The starting design was a nanobody of 116 residues directed at the energy transducer TonB from Nitrospira.

Target sequence: MPSIRESIRLVNRPTPRAREAIVSRILHADYGWLAEMLFAKVEQSKRYPTFAKSRRWQGNVMLQAVIHEDGSISDITIVTPSGHSILDLDAVALLEQASPVQLKYPLGQSHVVVHIPIGYRLE

Starting nanobody: QVQLQESGGGLVQAGGSLRLSCAASGNLSSNSIMGWYRQAPGKEREFVAGITRRRSRYADSVKGRFTISRDNAKNTVYLQMNSLKPEDTAVYYCAAYDPDDGLDYWGQGTQVTVSS

Structure prediction before any mutation:
Amino acid sequence: MPSIRESIRLVNRPTPRAREAIVSRILHADYGWLAEMLFAKVEQSKRYPTFAKSRRWQGNVMLQAVIHEDGSISDITIVTPSGHSILDLDAVALLEQASPVQLKYPLGQSHVVVHIPIGYRLE
Amino acid sequence: QVQLQESGGGLVQAGGSLRLSCAASGNLSSNSIMGWYRQAPGKEREFVAGITRRRSRYADSVKGRFTISRDNAKNTVYLQMNSLKPEDTAVYYCAAYDPDDGLDYWGQGTQVTVSS
Repeated sequence: MPSIRESIRLVNRPTPRAREAIVSRILHADYGWLAEMLFAKVEQSKRYPTFAKSRRWQGNVMLQAVIHEDGSISDITIVTPSGHSILDLDAVALLEQASPVQLKYPLGQSHVVVHIPIGYRLE
Repeated sequence: QVQLQESGGGLVQAGGSLRLSCAASGNLSSNSIMGWYRQAPGKEREFVAGITRRRSRYADSVKGRFTISRDNAKNTVYLQMNSLKPEDTAVYYCAAYDPDDGLDYWGQGTQVTVSS
């Protein structure tokens, strides 16, 4: 499975203002620290829904969400469904449950829009 | 120790409406997923509708006709079924997935019969 860290992409990048400020914001604006926090929160709660497991349903859900400066997560939408509504709903619930995250660094803007893949695979 | 109890099933004419309720007893997390499945004779149990804290999804066959809603204060989920068709005839099961204990819970089912 691809890791959530590798798949989180910034959709709404901050606008640079000054060269010194640009360098400072770029160091935090890669959002690697945010990807790690989201990955940890999701993996801590992730379970395979039992009915989907019994039916051997698999798939990948791509979510979009808004992360706010206070760490709250809002506007969770399904960009690409897995093909099974119970997996899609589980993915949404995982992200709802992760809110709020404790931000290690400021976002540098009021919010960021992220794409978050969540995979469901059976061994 | 969550128990689910359905109510509201019955016999209705095609084009009619029914509202199913499912009350959860015990400590079901507010982050739980609740929903409805149905099983017609000779068919596999299929997803009808599900709801998280903020999002709902529907099977294609019921979109625009069925509405799921949730009252978190009562731990109750509802299924409003409008424009019912004979093809909607099935036993309807309430289900909940509680991520805090990792378990699925199922109700006993309620019969819905839609006559032509």

Residues are numbered sequentially along each chain, not by an antibody scheme. All structures and outcomes come from prediction rather than measurement and may differ from real binding.

The binder lay against a mostly helical surface. Its Ile33, Phe47 and Thr52 gathered around target Leu89, while framework residues Tyr37, Arg45 and Trp106 met target Phe51. Salt bridges joined binder Glu44 to target Arg55 and binder Arg57 to target Asp88. Every swap below was made in the binder and judged against the working design, the best so far.

## Candidate 1

Carrying arginine 57 to threonine in CDR2, the binder was predicted to attach far less firmly. Arginine had lain against target Ile78 and Leu89 and paired with Asp88. Threonine is short and uncharged, so losing that pairing may have mattered, but no reliable pose emerged to show it.

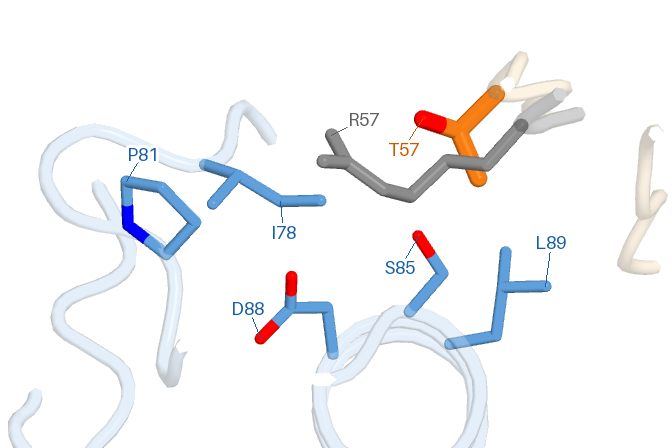
Arginine 57 to threonine near target Ile78, Asp88 and Leu89, with the old side chain gray, the new one orange and target residues blue. These views use one predicted model apiece and draw its polar contacts as dashes; the discussion ignores those that don't recur across predictions.

## Candidate 2

Introducing arginine 53 to tyrosine and tyrosine 97 to aspartate sharply lowered predicted affinity. The CDR2 arginine had hydrogen-bonded to the backbone of target Glu96, and the CDR3 tyrosine had rested on target Pro49. The new pose was uncertain, and neither swap could be singled out.

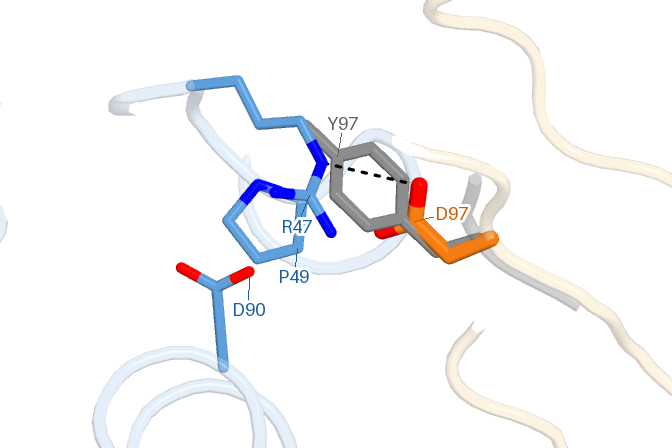
Tyrosine 97 to aspartate near target Arg47, Pro49 and Asp90.

## Candidate 3

For threonine 52 to valine with arginine 55 to threonine, both in CDR2, the computed binding verdict was strongly favorable. Val52 kept the contacts with target Leu89, Val92 and Ala93 but gave up a hydrogen bond to Glu96. Thr55 stayed on target Val92 and lost the bond to the Ile76 backbone. Compact, uncharged side chains plausibly suited this nonpolar patch, though their separate shares were unknown. This became the working design.

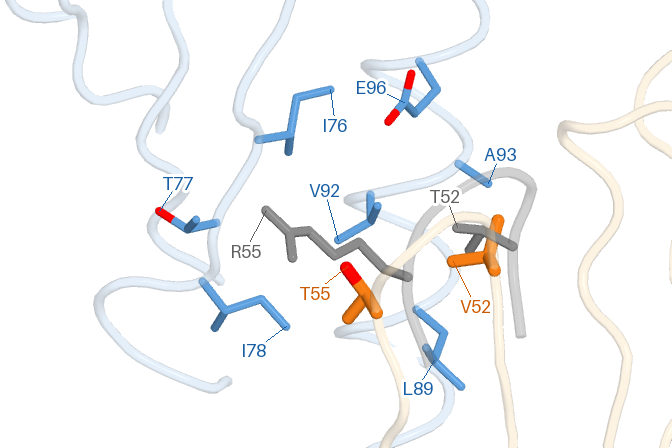
Threonine 52 to valine and arginine 55 to threonine near target Ile76, Leu89, Val92 and Glu96.

## Candidate 4

With aspartate 101 to leucine, the binder was expected to attach about as firmly as before. Neither side chain made lasting contact with the target from this CDR3 position, and the swap was not kept.

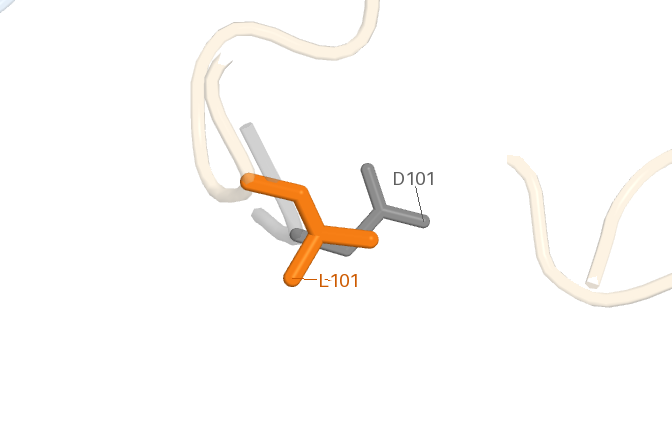
Aspartate 101 to leucine, with the old binder overlaid on the new pose.

## Candidate 5

Introducing isoleucine 33 to tyrosine and valine 52 to isoleucine greatly reduced modelled affinity. Both original residues had pressed against target Leu89 and Ala93. Larger replacements may have crowded the helix, although the complex could not be placed with confidence.

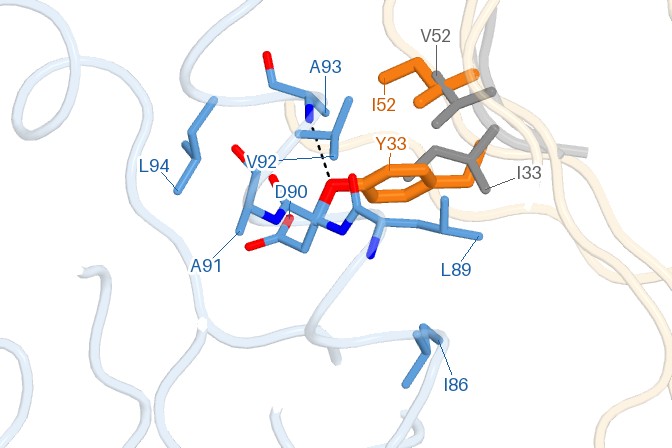
Isoleucine 33 to tyrosine and valine 52 to isoleucine near target Leu89, Val92 and Ala93.

## Candidate 6

For serine 30 to arginine in CDR1, the predicted verdict was favorable. Neither residue touched the target consistently, so the contacts did not explain the gain. Arg30 entered the working design.

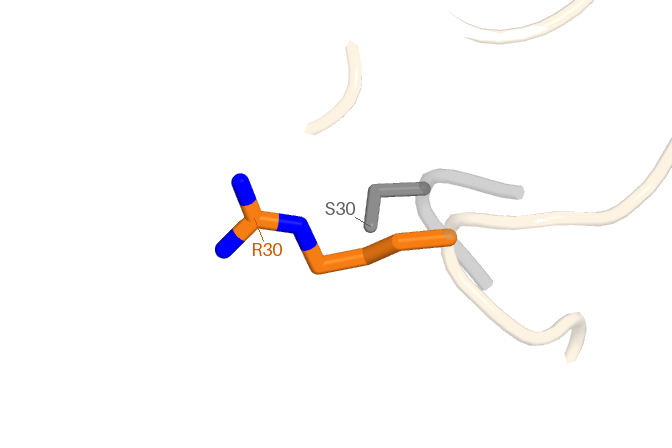
Serine 30 to arginine, with no target residue close enough to draw.

## Candidate 7

Carrying arginine 57 to threonine, now on the updated background, the binder was predicted to attach less firmly. Threonine still reached target Leu89 but lost Ser85 and the salt bridge to Asp88, suggesting that arginine's length and charge were useful.

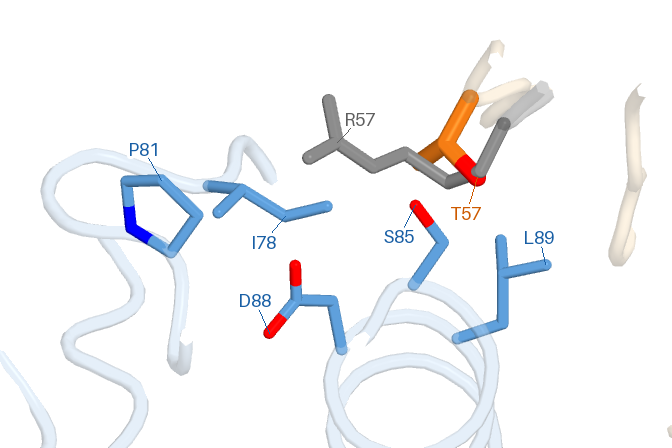
Arginine 57 to threonine near target Ser85, Asp88 and Leu89.

## Candidate 8

Introducing valine 52 to threonine and tyrosine 97 to asparagine lowered expected affinity. Thr52 regained its hydrogen bond to target Glu96, while binder Arg53 traded its salt bridge with that residue for a backbone bond. Asn97 lost tyrosine's contact with target Arg47. Either swap could have been responsible.

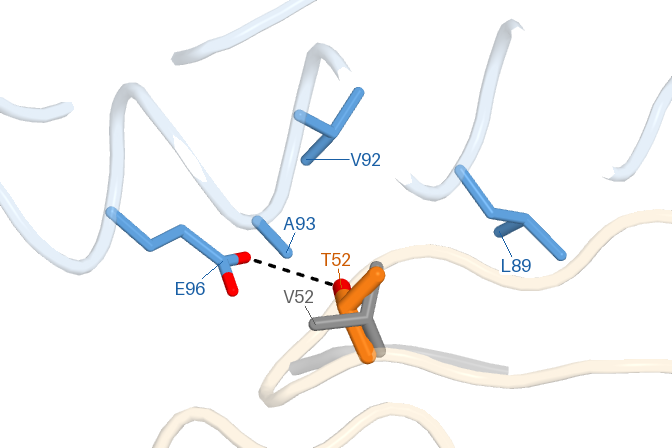
Valine 52 to threonine near target Leu89, Val92, Ala93 and Glu96.

## Candidate 9

For asparagine 31 to glutamine with proline 99 to glutamate, the modelled verdict was unfavorable. Gln31 kept asparagine's contacts with target Glu96 and Gln97. In CDR3, Glu99 retained target Gln97 and added Ala93, but brought a negative charge close to Asp90. Repulsion was a plausible cause, though not an isolated one.

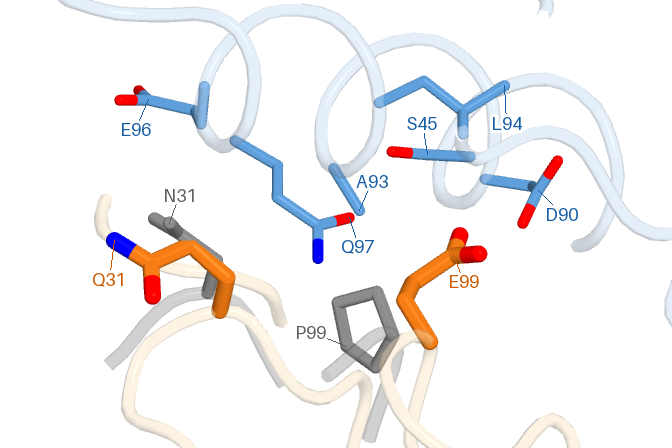
Asparagine 31 to glutamine and proline 99 to glutamate near target Asp90, Glu96 and Gln97.

## Candidate 10

With tyrosine 58 to phenylalanine in CDR2, the binder was predicted to hold about equally well. Both rings only grazed target Ser85, so the hydroxyl apparently contributed little. Tyrosine stayed.

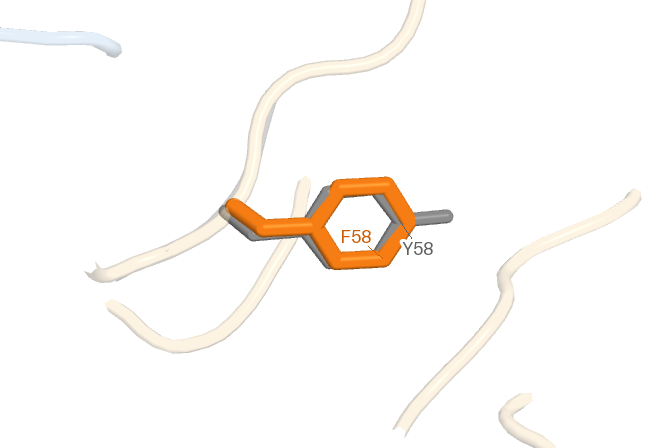
Tyrosine 58 to phenylalanine, with no target residue close enough to draw.

## Candidate 11

Introducing threonine 55 to valine raised predicted affinity. Both residues sat on target Val92, and exchanging a hydroxyl for a methyl group probably matched that hydrophobic neighbor better. Val55 joined the working design.

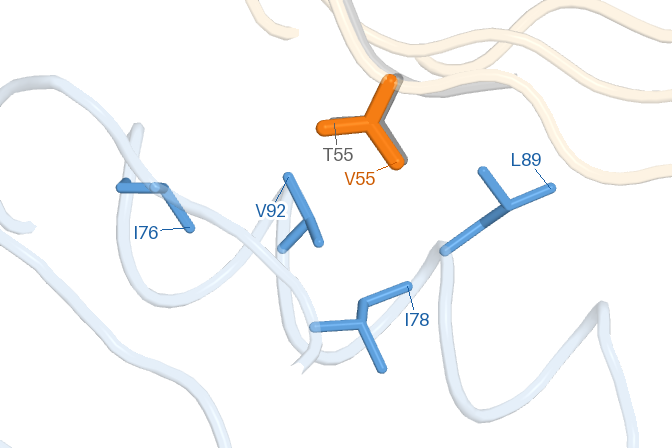
Threonine 55 to valine near target Ile76, Ile78, Leu89 and Val92.

## Candidate 12

For arginine 53 to leucine, the computed verdict was neutral. Leucine still leaned on target Glu96 but could not form the salt bridge. Binder Arg30 paired with Glu96 instead, perhaps compensating. The swap was not adopted.

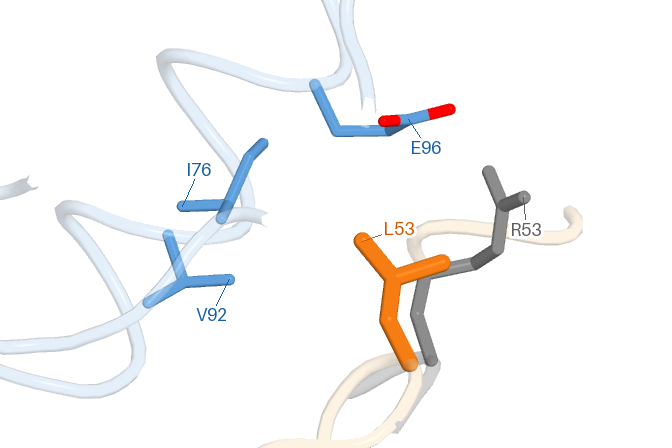
Arginine 53 to leucine near target Ile76, Val92 and Glu96.

## Candidate 13

Carrying proline 99 to valine, the binder was expected to attach with similar firmness. Valine kept target Gln97 and added Ala93 and a backbone hydrogen bond to Arg47, while binder Tyr97 and Asp104 lost their hold on that arginine. Gains and losses may have cancelled, and proline remained.

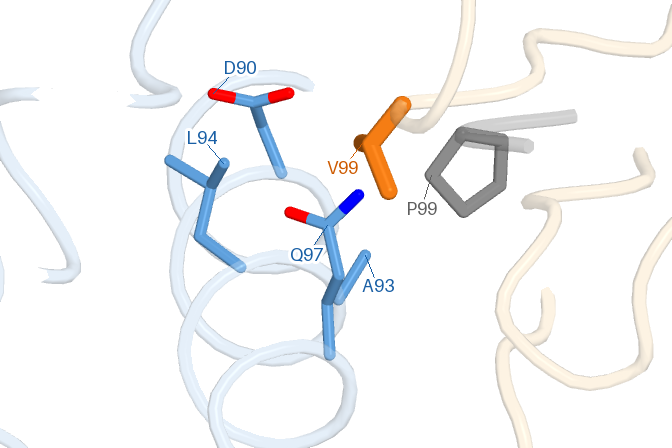
Proline 99 to valine near target Asp90, Ala93, Leu94 and Gln97.

## Candidate 14

Introducing asparagine 31 to glutamine alone left predicted affinity about the same. The longer amide reached target Gln97 as well as Glu96, without evident benefit, and was not kept. This pointed toward Glu99 as the liability in candidate 9, although the backgrounds differed.

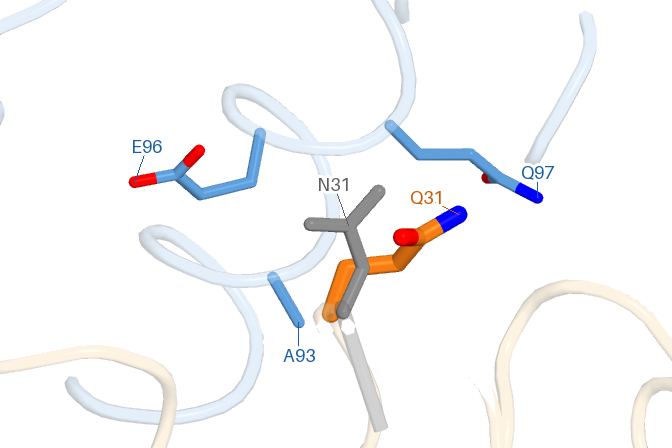
Asparagine 31 to glutamine near target Ala93, Glu96 and Gln97.

## Candidate 15

For arginine 57 to methionine, the modelled verdict was strongly unfavorable. Methionine preserved the contacts with target Ile78, Ser85 and Leu89 and touched Asp88, but formed no salt bridge. Contacts with target Arg47 also disappeared. Length without positive charge appeared insufficient.

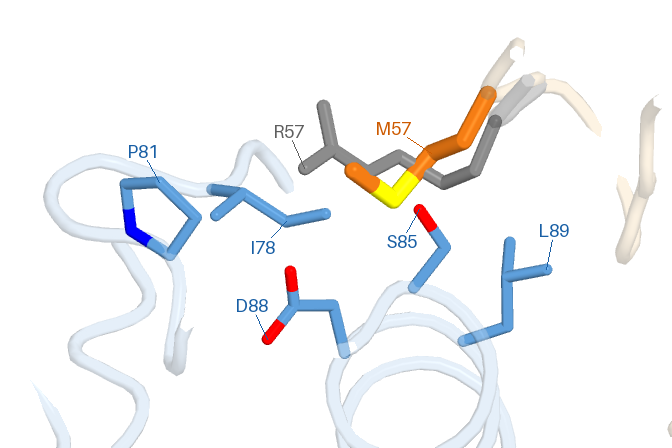
Arginine 57 to methionine near target Ile78, Ser85, Asp88 and Leu89.

## Candidate 16

With asparagine 31 to lysine, the binder was predicted to attach about as firmly. Lysine stayed against target Glu96 and added hydrogen bonds to the backbone of target Glu96 and Ser99. Such bonds may merely have replaced bonds to water. Asparagine was retained.

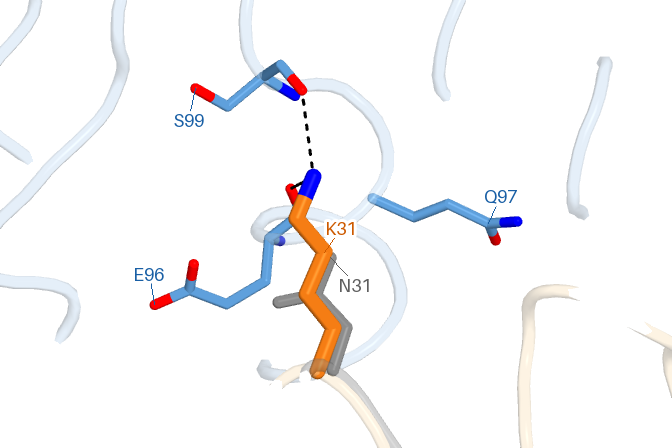
Asparagine 31 to lysine near target Glu96, Gln97 and Ser99.

## Candidate 17

Introducing glycine 50 to tyrosine and tyrosine 97 to glutamate cut expected affinity severely. Gly50 in CDR2 had only brushed target Leu89, and Tyr97 had lain against and hydrogen-bonded to target Arg47. A ring may not have fitted in glycine's place, or glutamate may have been repelled by target Asp90. Without a dependable pose, both remained conjecture.

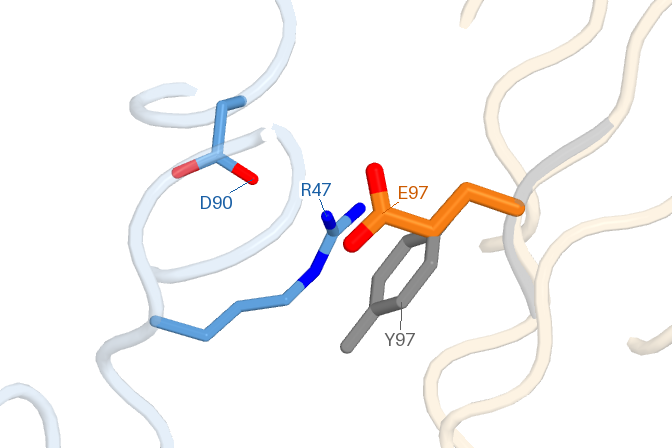
Tyrosine 97 to glutamate near target Arg47 and Asp90, with the variant overlaid on the earlier design's pose.

## Candidate 18

For proline 99 to valine with aspartate 101 to leucine, the predicted verdict was neutral. Val99 exchanged target Gln97 for Ala93 and Leu94, and the previously uninvolved position 101 just skimmed target Arg47. Binder Tyr97 and Asp104 again released that arginine, suggesting those contacts were replaceable. Neither swap was kept.

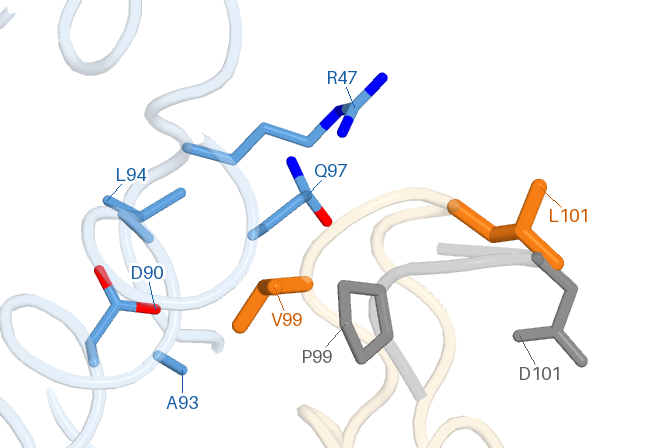
Proline 99 to valine and aspartate 101 to leucine near target Arg47, Ala93 and Leu94.

## Candidate 19

Carrying arginine 57 to aspartate, the binder was predicted to attach far less firmly. Aspartate hydrogen-bonded to target Ser85 and kept Leu89, but lost Ile78 and set a like charge beside Asp88. An attraction had probably become a repulsion.

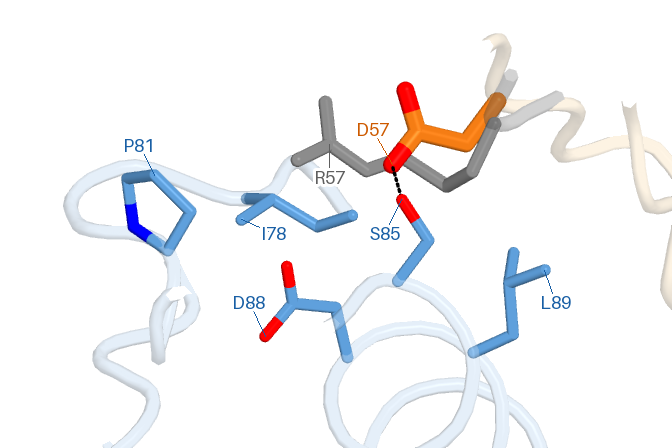
Arginine 57 to aspartate near target Ile78, Ser85, Asp88 and Leu89.

## The final design

Candidate 11 was the best overall, with a confidently modelled interface and predicted binding far better than at the start. It carried serine 30 to arginine, threonine 52 to valine and arginine 55 to valine.

Final nanobody: QVQLQESGGGLVQAGGSLRLSCAASGNLSRNSIMGWYRQAPGKEREFVAGIVRRVSRYADSVKGRFTISRDNAKNTVYLQMNSLKPEDTAVYYCAAYDPDDGLDYWGQGTQVTVSS

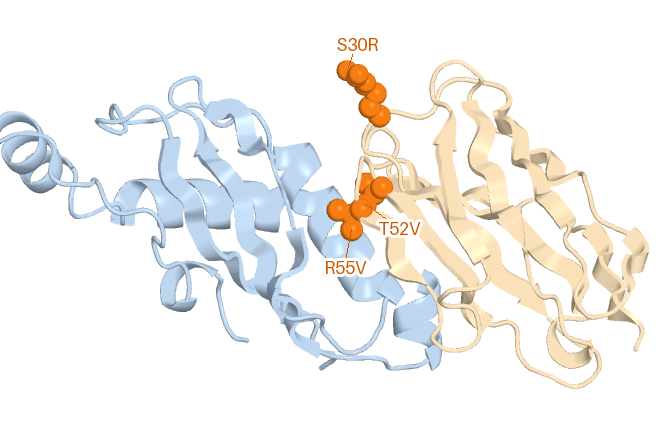
The whole final complex, with the target pale blue, the binder pale orange and side chains differing from the start as orange spheres.

The predictions favored compact hydrophobic residues over the target's Leu89, Val92 and Ala93, supplied by binder Ile33, Val52 and Val55. Beside them they favored arginine at binder position 57, paired with target Asp88, since every replacement tried fared worse. Binder Arg30 helped for reasons the contacts left unclear. Framework residues Tyr37, Phe47 and Glu44 met target Phe51, Ile86 and Arg55, respectively, but were never varied. Binder positions 31, 53, 58, 99 and 101 tolerated some substitutions without gain.

The predictions argued against losing the positive charge at binder position 57. More tentatively, because the evidence came from paired swaps, they disfavored added bulk at binder positions 33, 50 and 52, acidic side chains near target Asp90, and replacing binder Tyr97 with a smaller polar residue.